The target was a NIPSNAP domain-containing protein from Xanthobacteraceae.

Target sequence: MIVEERTYILHTYASVNEYLAIYASEGLPVQLEVLGGFLGYFSTEIGVQNQLVHLWGYENLEVRRERRAKLAQQPAWQACLKKIRPMIMTMENRIMIPTAFSPLPGALMHRADPS

Starting antibody Fv, numbered sequentially along each chain: VH: EVQLQESGPSLVKPSQTLSLTCSVTGDSVTRYFWSWIRKFPGNKLEYMGYIDVLGKAKYHPSLKSRISITRDTSKNQHYLQLSSVTTEDTATYYCANLAGKYWGEGTLVTVSA VL: DIVLTQSPATLSVTPGDSVSLSCRASQSISSSLHWYQQKSHESPRLLIKYADERLSGIPSRFSGSGSGTDFTLSINSVETEDFGMYFCQQTYSSPRTFGGGTKLEIK

Predicted starting complex, target first:
Amino acid sequence: MIVEERTYILHTYASVNEYLAIYASEGLPVQLEVLGGFLGYFSTEIGVQNQLVHLWGYENLEVRRERRAKLAQQPAWQACLKKIRPMIMTMENRIMIPTAFSPLPGALMHRADPS
Amino acid sequence: EVQLQESGPSLVKPSQTLSLTCSVTGDSVTRYFWSWIRKFPGNKLEYMGYIDVLGKAKYHPSLKSRISITRDTSKNQHYLQLSSVTTEDTATYYCANLAGKYWGEGTLVTVSA
Amino acid sequence: DIVLTQSPATLSVTPGDSVSLSCRASQSISSSLHWYQQKSHESPRLLIKYADERLSGIPSRFSGSGSGTDFTLSINSVETEDFGMYFCQQTYSSPRTFGGGTKLEIK
């Protein structure tokens, strides 16, 4: 079991609300189907402005690699990226191991996609 | 565990509006994209449409002039409305999440005079 | 609309036989092909997503393969609980479409 934390910082000229409206309608449905293991998507209220943080669970890194490769092939995802990628200034990620007391959804504990 | 249950009338007259409810238990209706699928006599499945987490719906092009998919977050439910029905709309109607992991039991709706 | 053609329409087998079910797409759908099982009086059950990814809890005797236009669901050593309808579905292009189904029945 792994959790990927992805952190985006949008350009100062970009609207977080506009980004989220496009992503929620056009990108999220594709990612939920292809990736699964969605844990949350957050905007930063206090701290680094225009920052988004989102979390995804996978059984292991090979499953993550395979699913992300399939995601890249989806026409709907490619169309969403053309709209949101120009808004993104930086992207980084972190691969983390959940502790035994992490309150994860049961579907993740059984490698099932809850979405 | 997420569970889905369809409810609504089993008989609808031609030209009326078919209205179905999907009740969601075990999680919030706002955490998933919700779909409606129907199965015609003869085992043909048709994907009718879905509603996203913002409450915006996407529909099958052949149905979009007469279909509405909505939700009520306070009741943890989502809904199908299909207007101007004909006998060709007789089918078993299912609600499901977009990814297809969770399905309701299905409800047979017969359109007959 | 992308048409999915499933063959054969009916497949009669004895428990223990190994079988393959075909789904052919009218155009390339990459790997965006999913397999459902539906037994009498039950809801559809997702077996395989994105051509080859078996869902948690699905027996290992089920496997999927293919990409582009030709896809296969394989069942190694059919068990009595496997009899029923099998549908393929594509999610590559809108509208999402299903195949006509293959009935797996006891010989």

All structures and changes in binding described here were computed, not measured.

When VL S30D was introduced, the predicted verdict was a large impairment of binding. VL Ser30 had formed a hydrogen bond with target Gln73, whereas the aspartate variant could not be placed reliably on the target. A charged group that cannot donate a hydrogen bond may have been a poor substitute for the hydroxyl.

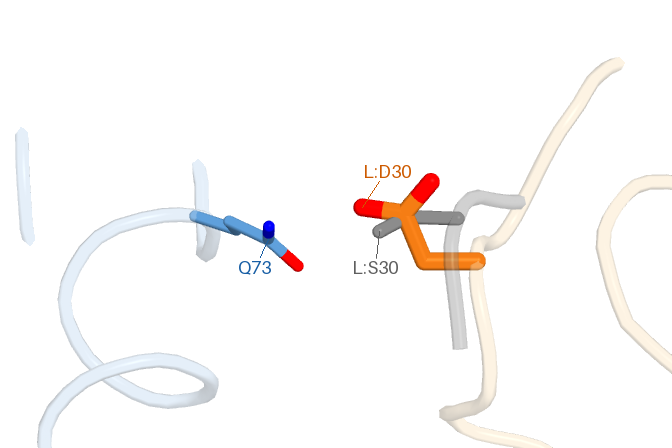
The VL S30D site beside target Gln73, with the old side chain in gray, the new one in orange and target residues in blue. The close-ups each come from a single predicted structure, whose polar contacts are dashed; the discussion ignores those that don't recur across predictions.

VH D52L + VL S30G probably left the binder holding the target far less tightly, according to the model. VH Asp52 had only grazed target Ala24 and Ser25, and glycine removed the VL hydroxyl that reached target Gln73. No dependable binding geometry emerged, and either replacement could have been responsible.

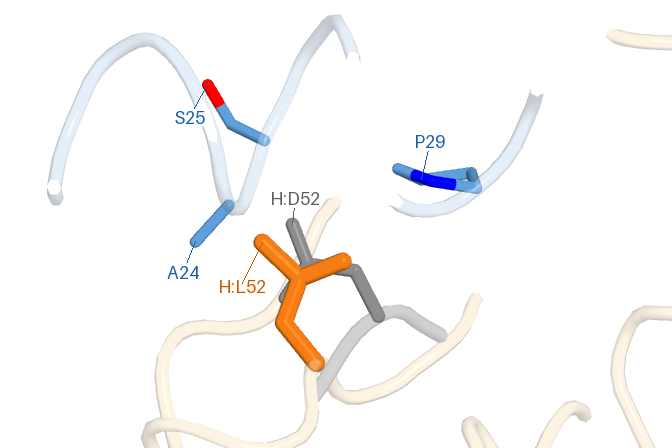
VH D52L with target Ala24, Ser25 and Pro29.

VH F33Y + VH L98I was predicted to be unfavorable. VH Phe33 had packed against target Leu28, Pro29 and Leu32, and VH Leu98 against target Pro29 and Glu33. Adding a hydroxyl to one and moving the branch point of the other may have disturbed their shared fit around the proline, although the variant's placement was too uncertain to tell.

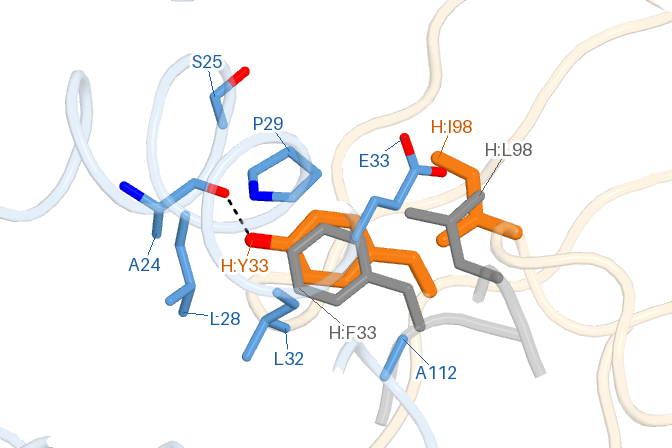
VH F33Y + VH L98I with target Leu28, Pro29, Leu32 and Glu33.

The modelled interaction of the VH A99F + VL S30G variant lost strength against the parent, the best design up to that point. A bulky ring replaced VH Ala99, which had lightly touched target Glu33 and Asp113, and the VL hydroxyl facing target Gln73 was again removed. Without a reliable structure, crowding could not be distinguished from loss of the hydrogen bond.

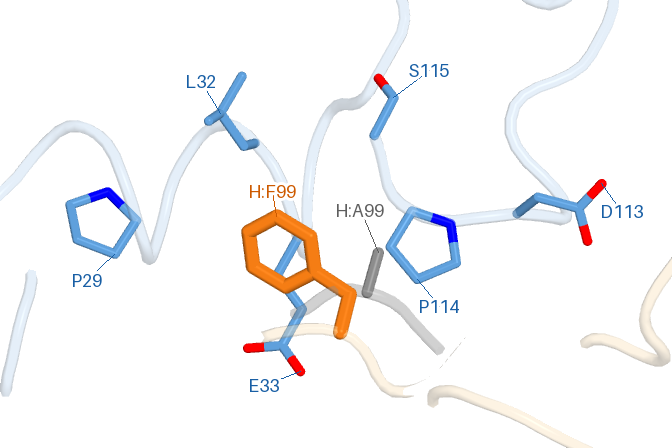
VH A99F with target Pro29, Glu33 and Asp113.

For VL Y92S, the model indicated greatly improved binding, and this variant became the parent. Tyrosine had packed against target Pro75; serine kept that contact and added a main-chain hydrogen bond with the backbone of target Ala76. The smaller side chain presumably let the loop approach more closely.

The whole binder also shifted. VH Phe33 reached target Ala24, VH Tyr50 bonded to the backbone of target Ser25, and VH Lys58 formed a salt bridge with target Glu26. In exchange, VH Phe33 left target Leu32, VH Leu98 left target Glu33, and VL Ser30 lost its bond to target Gln73.

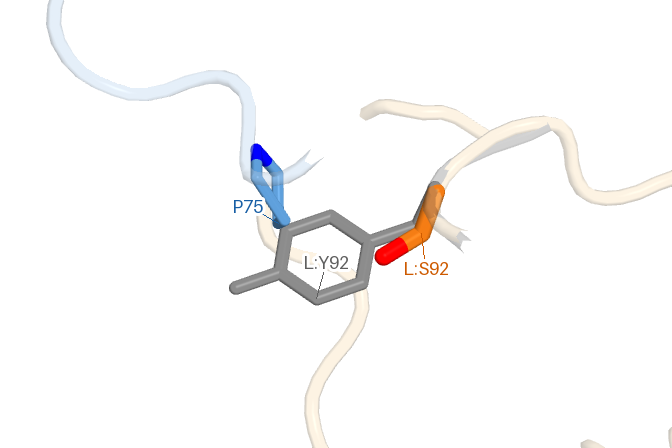
VL Y92S beside target Pro75, with the old binder laid onto the new pose.

VL S32I was computed to destabilize the complex severely. VL Ser32 had formed a hydrogen bond with target Gln74, and the variant had no well-defined position on the target. Isoleucine offers the glutamine amide no polar partner, and its branched bulk may also have obstructed the approach.

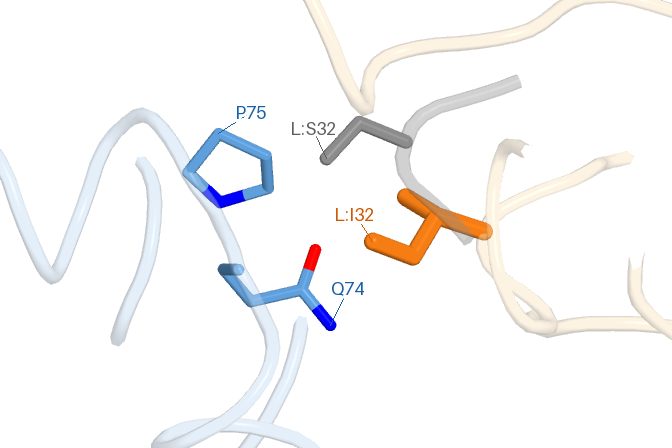
VL S32I with target Gln74 and Pro75.

With VH F33P + VH D52T, the predicted result was a large impairment. Proline made no lasting contact where the phenyl ring had covered target Ala24, Leu28 and Pro29. Threonine preserved the aspartate's packing against target Ser25, but the salt bridge from VH Lys58 to target Glu26 disappeared. Loss of the ring was a plausible cause, though it was not tested alone.

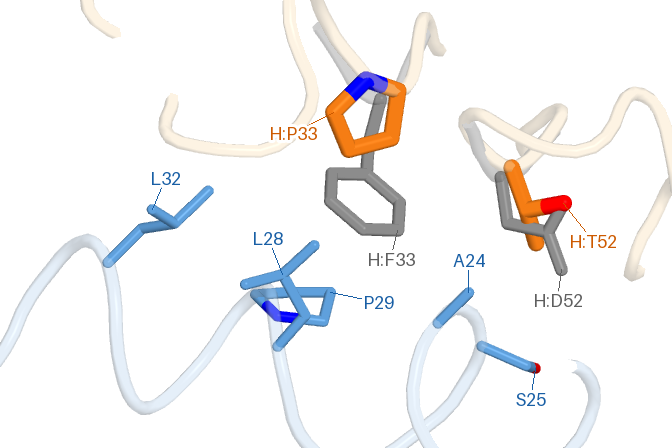
VH F33P + VH D52T with target Ala24, Ser25, Leu28 and Pro29.

VH F33Y + VL S94E was expected to make the binder grip the target more tightly, and both replacements were carried forward. VH Tyr33 retained the packing against target Ala24 and Pro29, gave up target Leu28, and added a hydrogen bond to the backbone of target Ala24. VL position 94 made no persistent contact before or after. The hydroxyl was thus the more evident explanation, without being isolated. The earlier variant containing this tyrosine had differed in also carrying VH L98I and lacking VL Ser92 and Glu94.

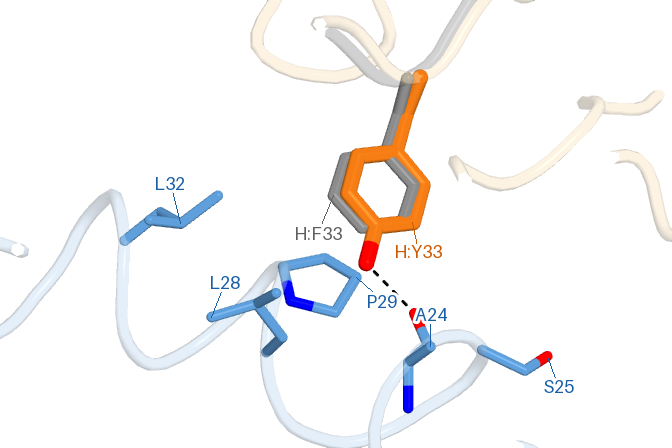
VH F33Y with target Ala24, Leu28 and Pro29.

The prediction for VH D52L + VH L98V was strongly unfavorable. The parent residues had rested against target Ser25 and Pro29, respectively, and the variant yielded no trustworthy arrangement. Leucine put a nonpolar group beside the serine, while the shorter valine may have fallen short of the proline.

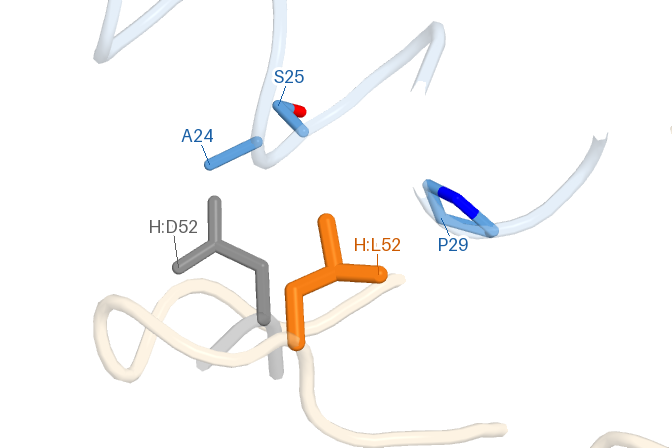
VH D52L with target Ala24, Ser25 and Pro29.

The VL S31Y variant lost much of the parent's predicted binding strength. VL Ser31, like its neighbor VL Ser32, had formed a hydrogen bond with target Gln74. Tyrosine also has a hydroxyl, but holds it at the far end of a large ring, probably too far out to serve the same partner. The model could not settle on a placement.

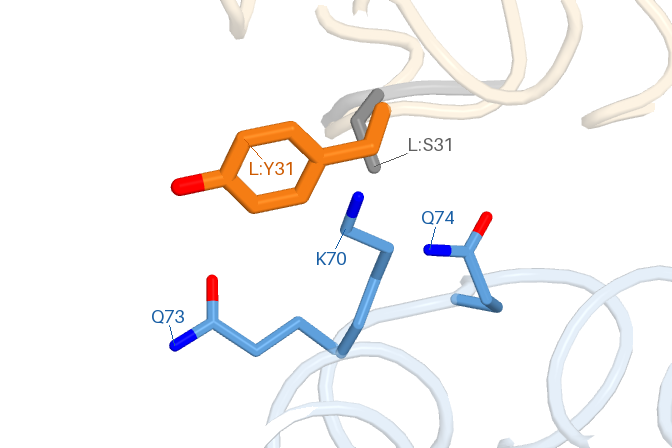
VL S31Y with target Lys70, Gln73 and Gln74.

For VH D52K, the computed outcome was greatly impaired binding. The aspartate had packed against target Ser25, and no credible complex was obtained with lysine. This single replacement showed that the position was sensitive in itself, although added length and reversed charge could not be separated as causes.

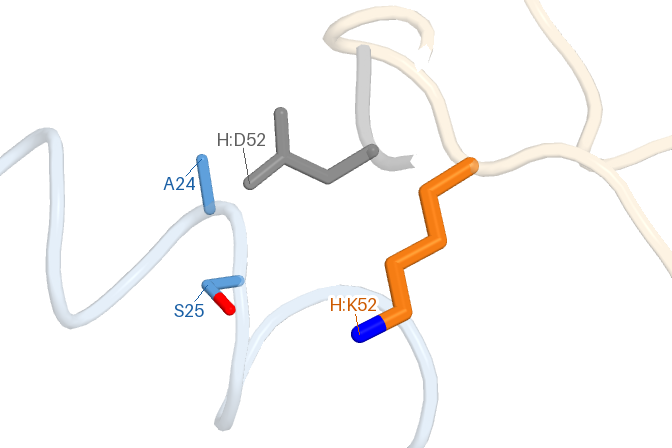
VH D52K with target Ala24 and Ser25.

VH L98F strongly destabilized the modelled complex. Phenylalanine packed against target Pro29 just as leucine had, and VL Glu53 even gained a salt bridge with target Lys70. These contacts did not explain the decline.

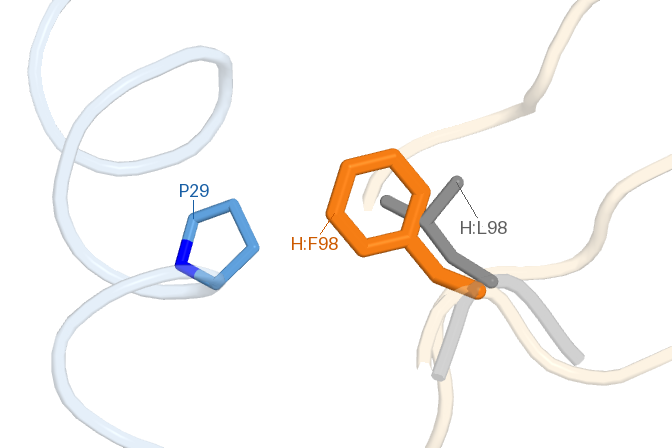
VH L98F beside target Pro29.

When VH Y33P + VL Y50D was introduced, a large impairment was predicted. VH Pro33 touched target Pro29 and Leu32 but lost the tyrosine's packing and hydrogen bond at target Ala24. VL Asp50 kept the packing and backbone hydrogen bond at target Lys70, yet no longer covered target Glu33, Val34 or Gln74.

The binder moved, gaining contacts from VH Asp52, VH Val53 and VL Ser31 to target Ser25, Leu28 and Lys70, respectively. These apparently could not offset the removal of both rings and the loss of the bonds from VH Tyr50, VH Lys58 and VL Ser30 to target Ser25, Glu26 and Gln73.

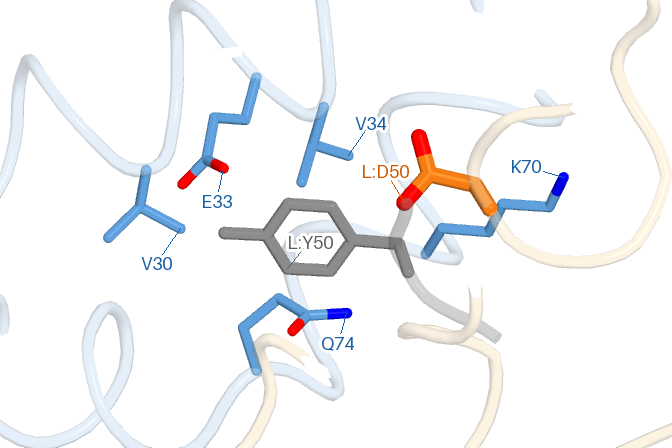
VL Y50D with target Glu33, Val34, Lys70 and Gln74.

VL S32G + VL D52Y probably left the binder far less tightly attached in the model. Glycine merely brushed target Gln74, to which serine had bonded, and tyrosine made no stable contact in place of the aspartate's salt bridge with target Lys70. VL Lys49 and VL Tyr50 also lost their backbone-mediated hydrogen bonds with target Glu33 and Lys70, suggesting that the surrounding polar network had loosened.

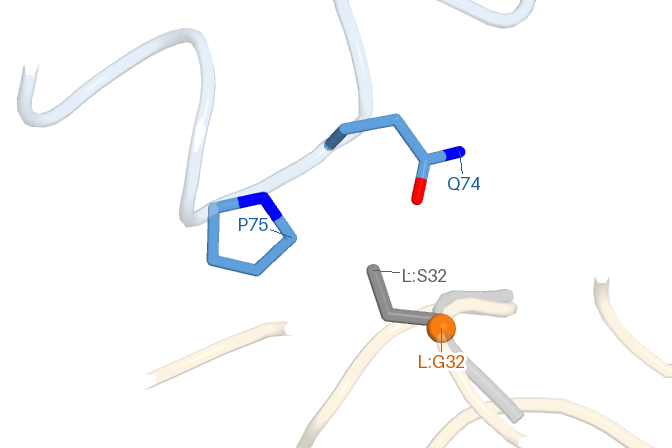
VL S32G with target Gln74 and Pro75.

VH Y33F + VL S92Y, which restored both starting residues, was predicted to be highly unfavorable. The hydrogen bonds to the backbones of target Ala24 and Ala76 vanished, although VH Phe33 packed against target Leu28, Pro29 and Leu32 and VL Tyr92 still met target Pro75.

As the binder shifted, VH Leu98 regained target Glu33, VL Glu53 paired with target Arg67, and VH Asp52 exchanged packing for a hydrogen bond at target Ser25. However, VH Tyr50 and VH Lys58 released target Ser25 and Glu26. Only VL Glu94 distinguished this variant from the start, so that residue alone evidently could not sustain the gains.

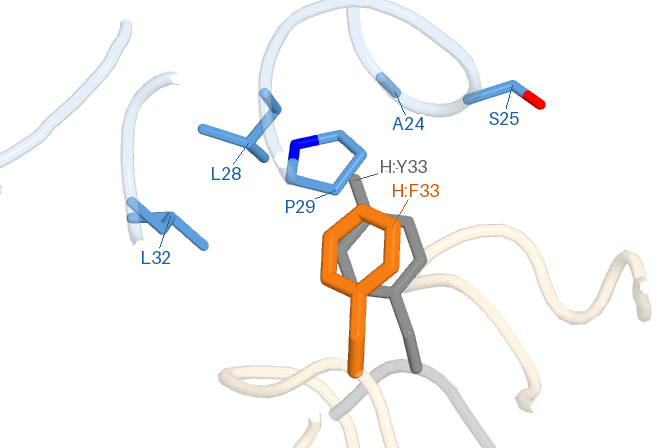
VH Y33F with target Ala24, Leu28, Pro29 and Leu32.

The VL I29L variant roughly kept the parent's predicted strength and was not adopted. Both isomers made only glancing contact with target Pro75, consistent with a peripheral role. A salt bridge appeared between VL Glu53 and target Lys70 without evident benefit.

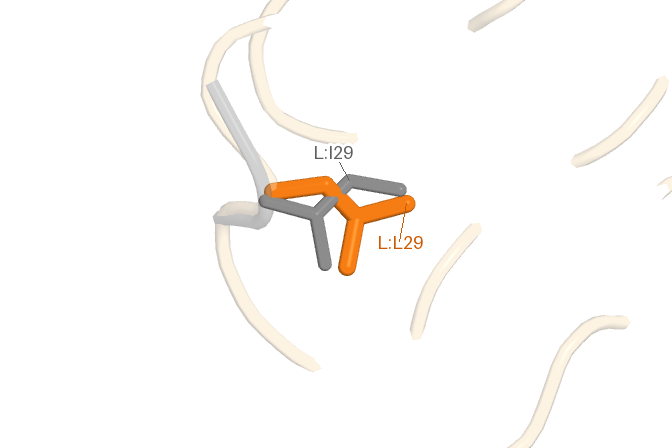
VL I29L, with no target residue close enough to be drawn.

For VH L54W + VH A99Y, the model reported greatly impaired binding. The original leucine and alanine had packed against target Ala24 and Glu33, respectively. Large aromatic side chains may have overfilled either site, but the variant's placement was too doubtful to show which.

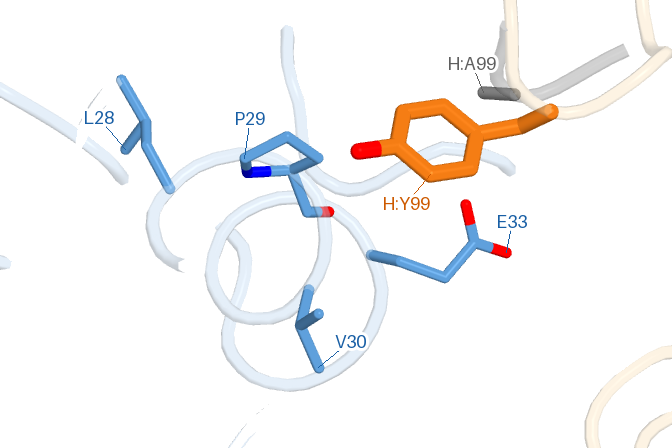
VH A99Y with target Leu28, Pro29, Val30 and Glu33.

VH Y32N + VH K56N was computed to stabilize the complex, and both replacements were retained. Neither position contacted the target consistently before or after, so the contacts offered no explanation. An indirect effect on loop shape or overall charge was possible.

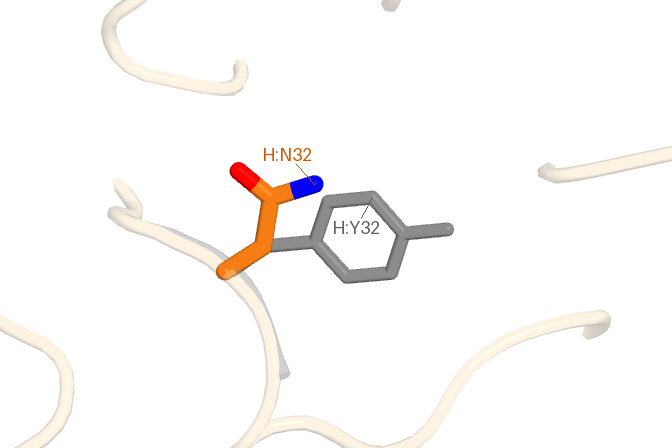
VH Y32N, with no target residue close enough to be drawn.

This last variant was the best overall and was predicted to bind far better than the start, through a confidently modelled interface. It carried VH Y32N + F33Y + K56N and VL Y92S + S94E.

Final sequence: VH: EVQLQESGPSLVKPSQTLSLTCSVTGDSVTRNYWSWIRKFPGNKLEYMGYIDVLGNAKYHPSLKSRISITRDTSKNQHYLQLSSVTTEDTATYYCANLAGKYWGEGTLVTVSA VL: DIVLTQSPATLSVTPGDSVSLSCRASQSISSSLHWYQQKSHESPRLLIKYADERLSGIPSRFSGSGSGTDFTLSINSVETEDFGMYFCQQTSSEPRTFGGGTKLEIK

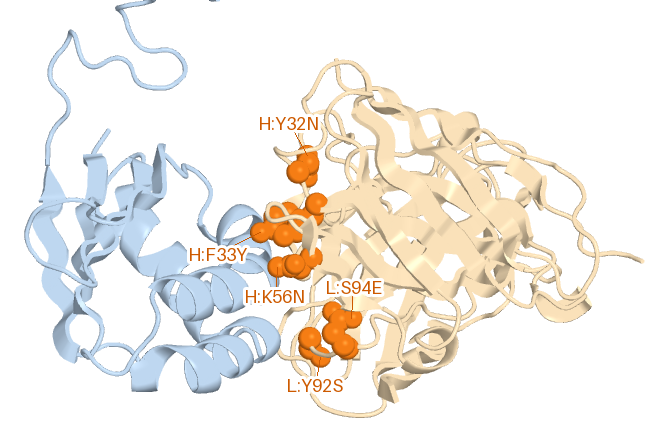
The final complex, with the target in pale blue, the binder in pale orange and side chains differing from the start as orange spheres.

Taken together, the predictions favored a binder that engaged two helical stretches of the target. Along target Ala24 to Val34, they favored an aromatic residue at VH 33, preferably tyrosine, covering Ala24 and Pro29 and bonding to the backbone. VH Tyr50 and the short VH Asp52 met target Ser25, while VH Lys58 and VL Lys49 supplied positive partners for target Glu26 and Glu33. Aliphatic side chains at VH Leu54, Leu98 and Ala99 completed the packing.

Along target Lys70 to Ala76, the predictions favored small hydroxyl side chains: serines at VL 30, 31 and 32 for target Gln73 and Gln74, and especially at VL 92, against target Pro75 and Ala76. VL Asp52 countered target Lys70, and the ring of VL Tyr50 spanned both stretches.

The clearest changes to avoid, each tested alone, were bulk at VL 31, 32 or 92, aspartate at VL 30, lysine at VH 52 and phenylalanine at VH 98. Proline at VH 33, aromatic residues at VH 54 or 99, and replacement of VL Tyr50 or VL Asp52 were also disfavored, though only in combinations.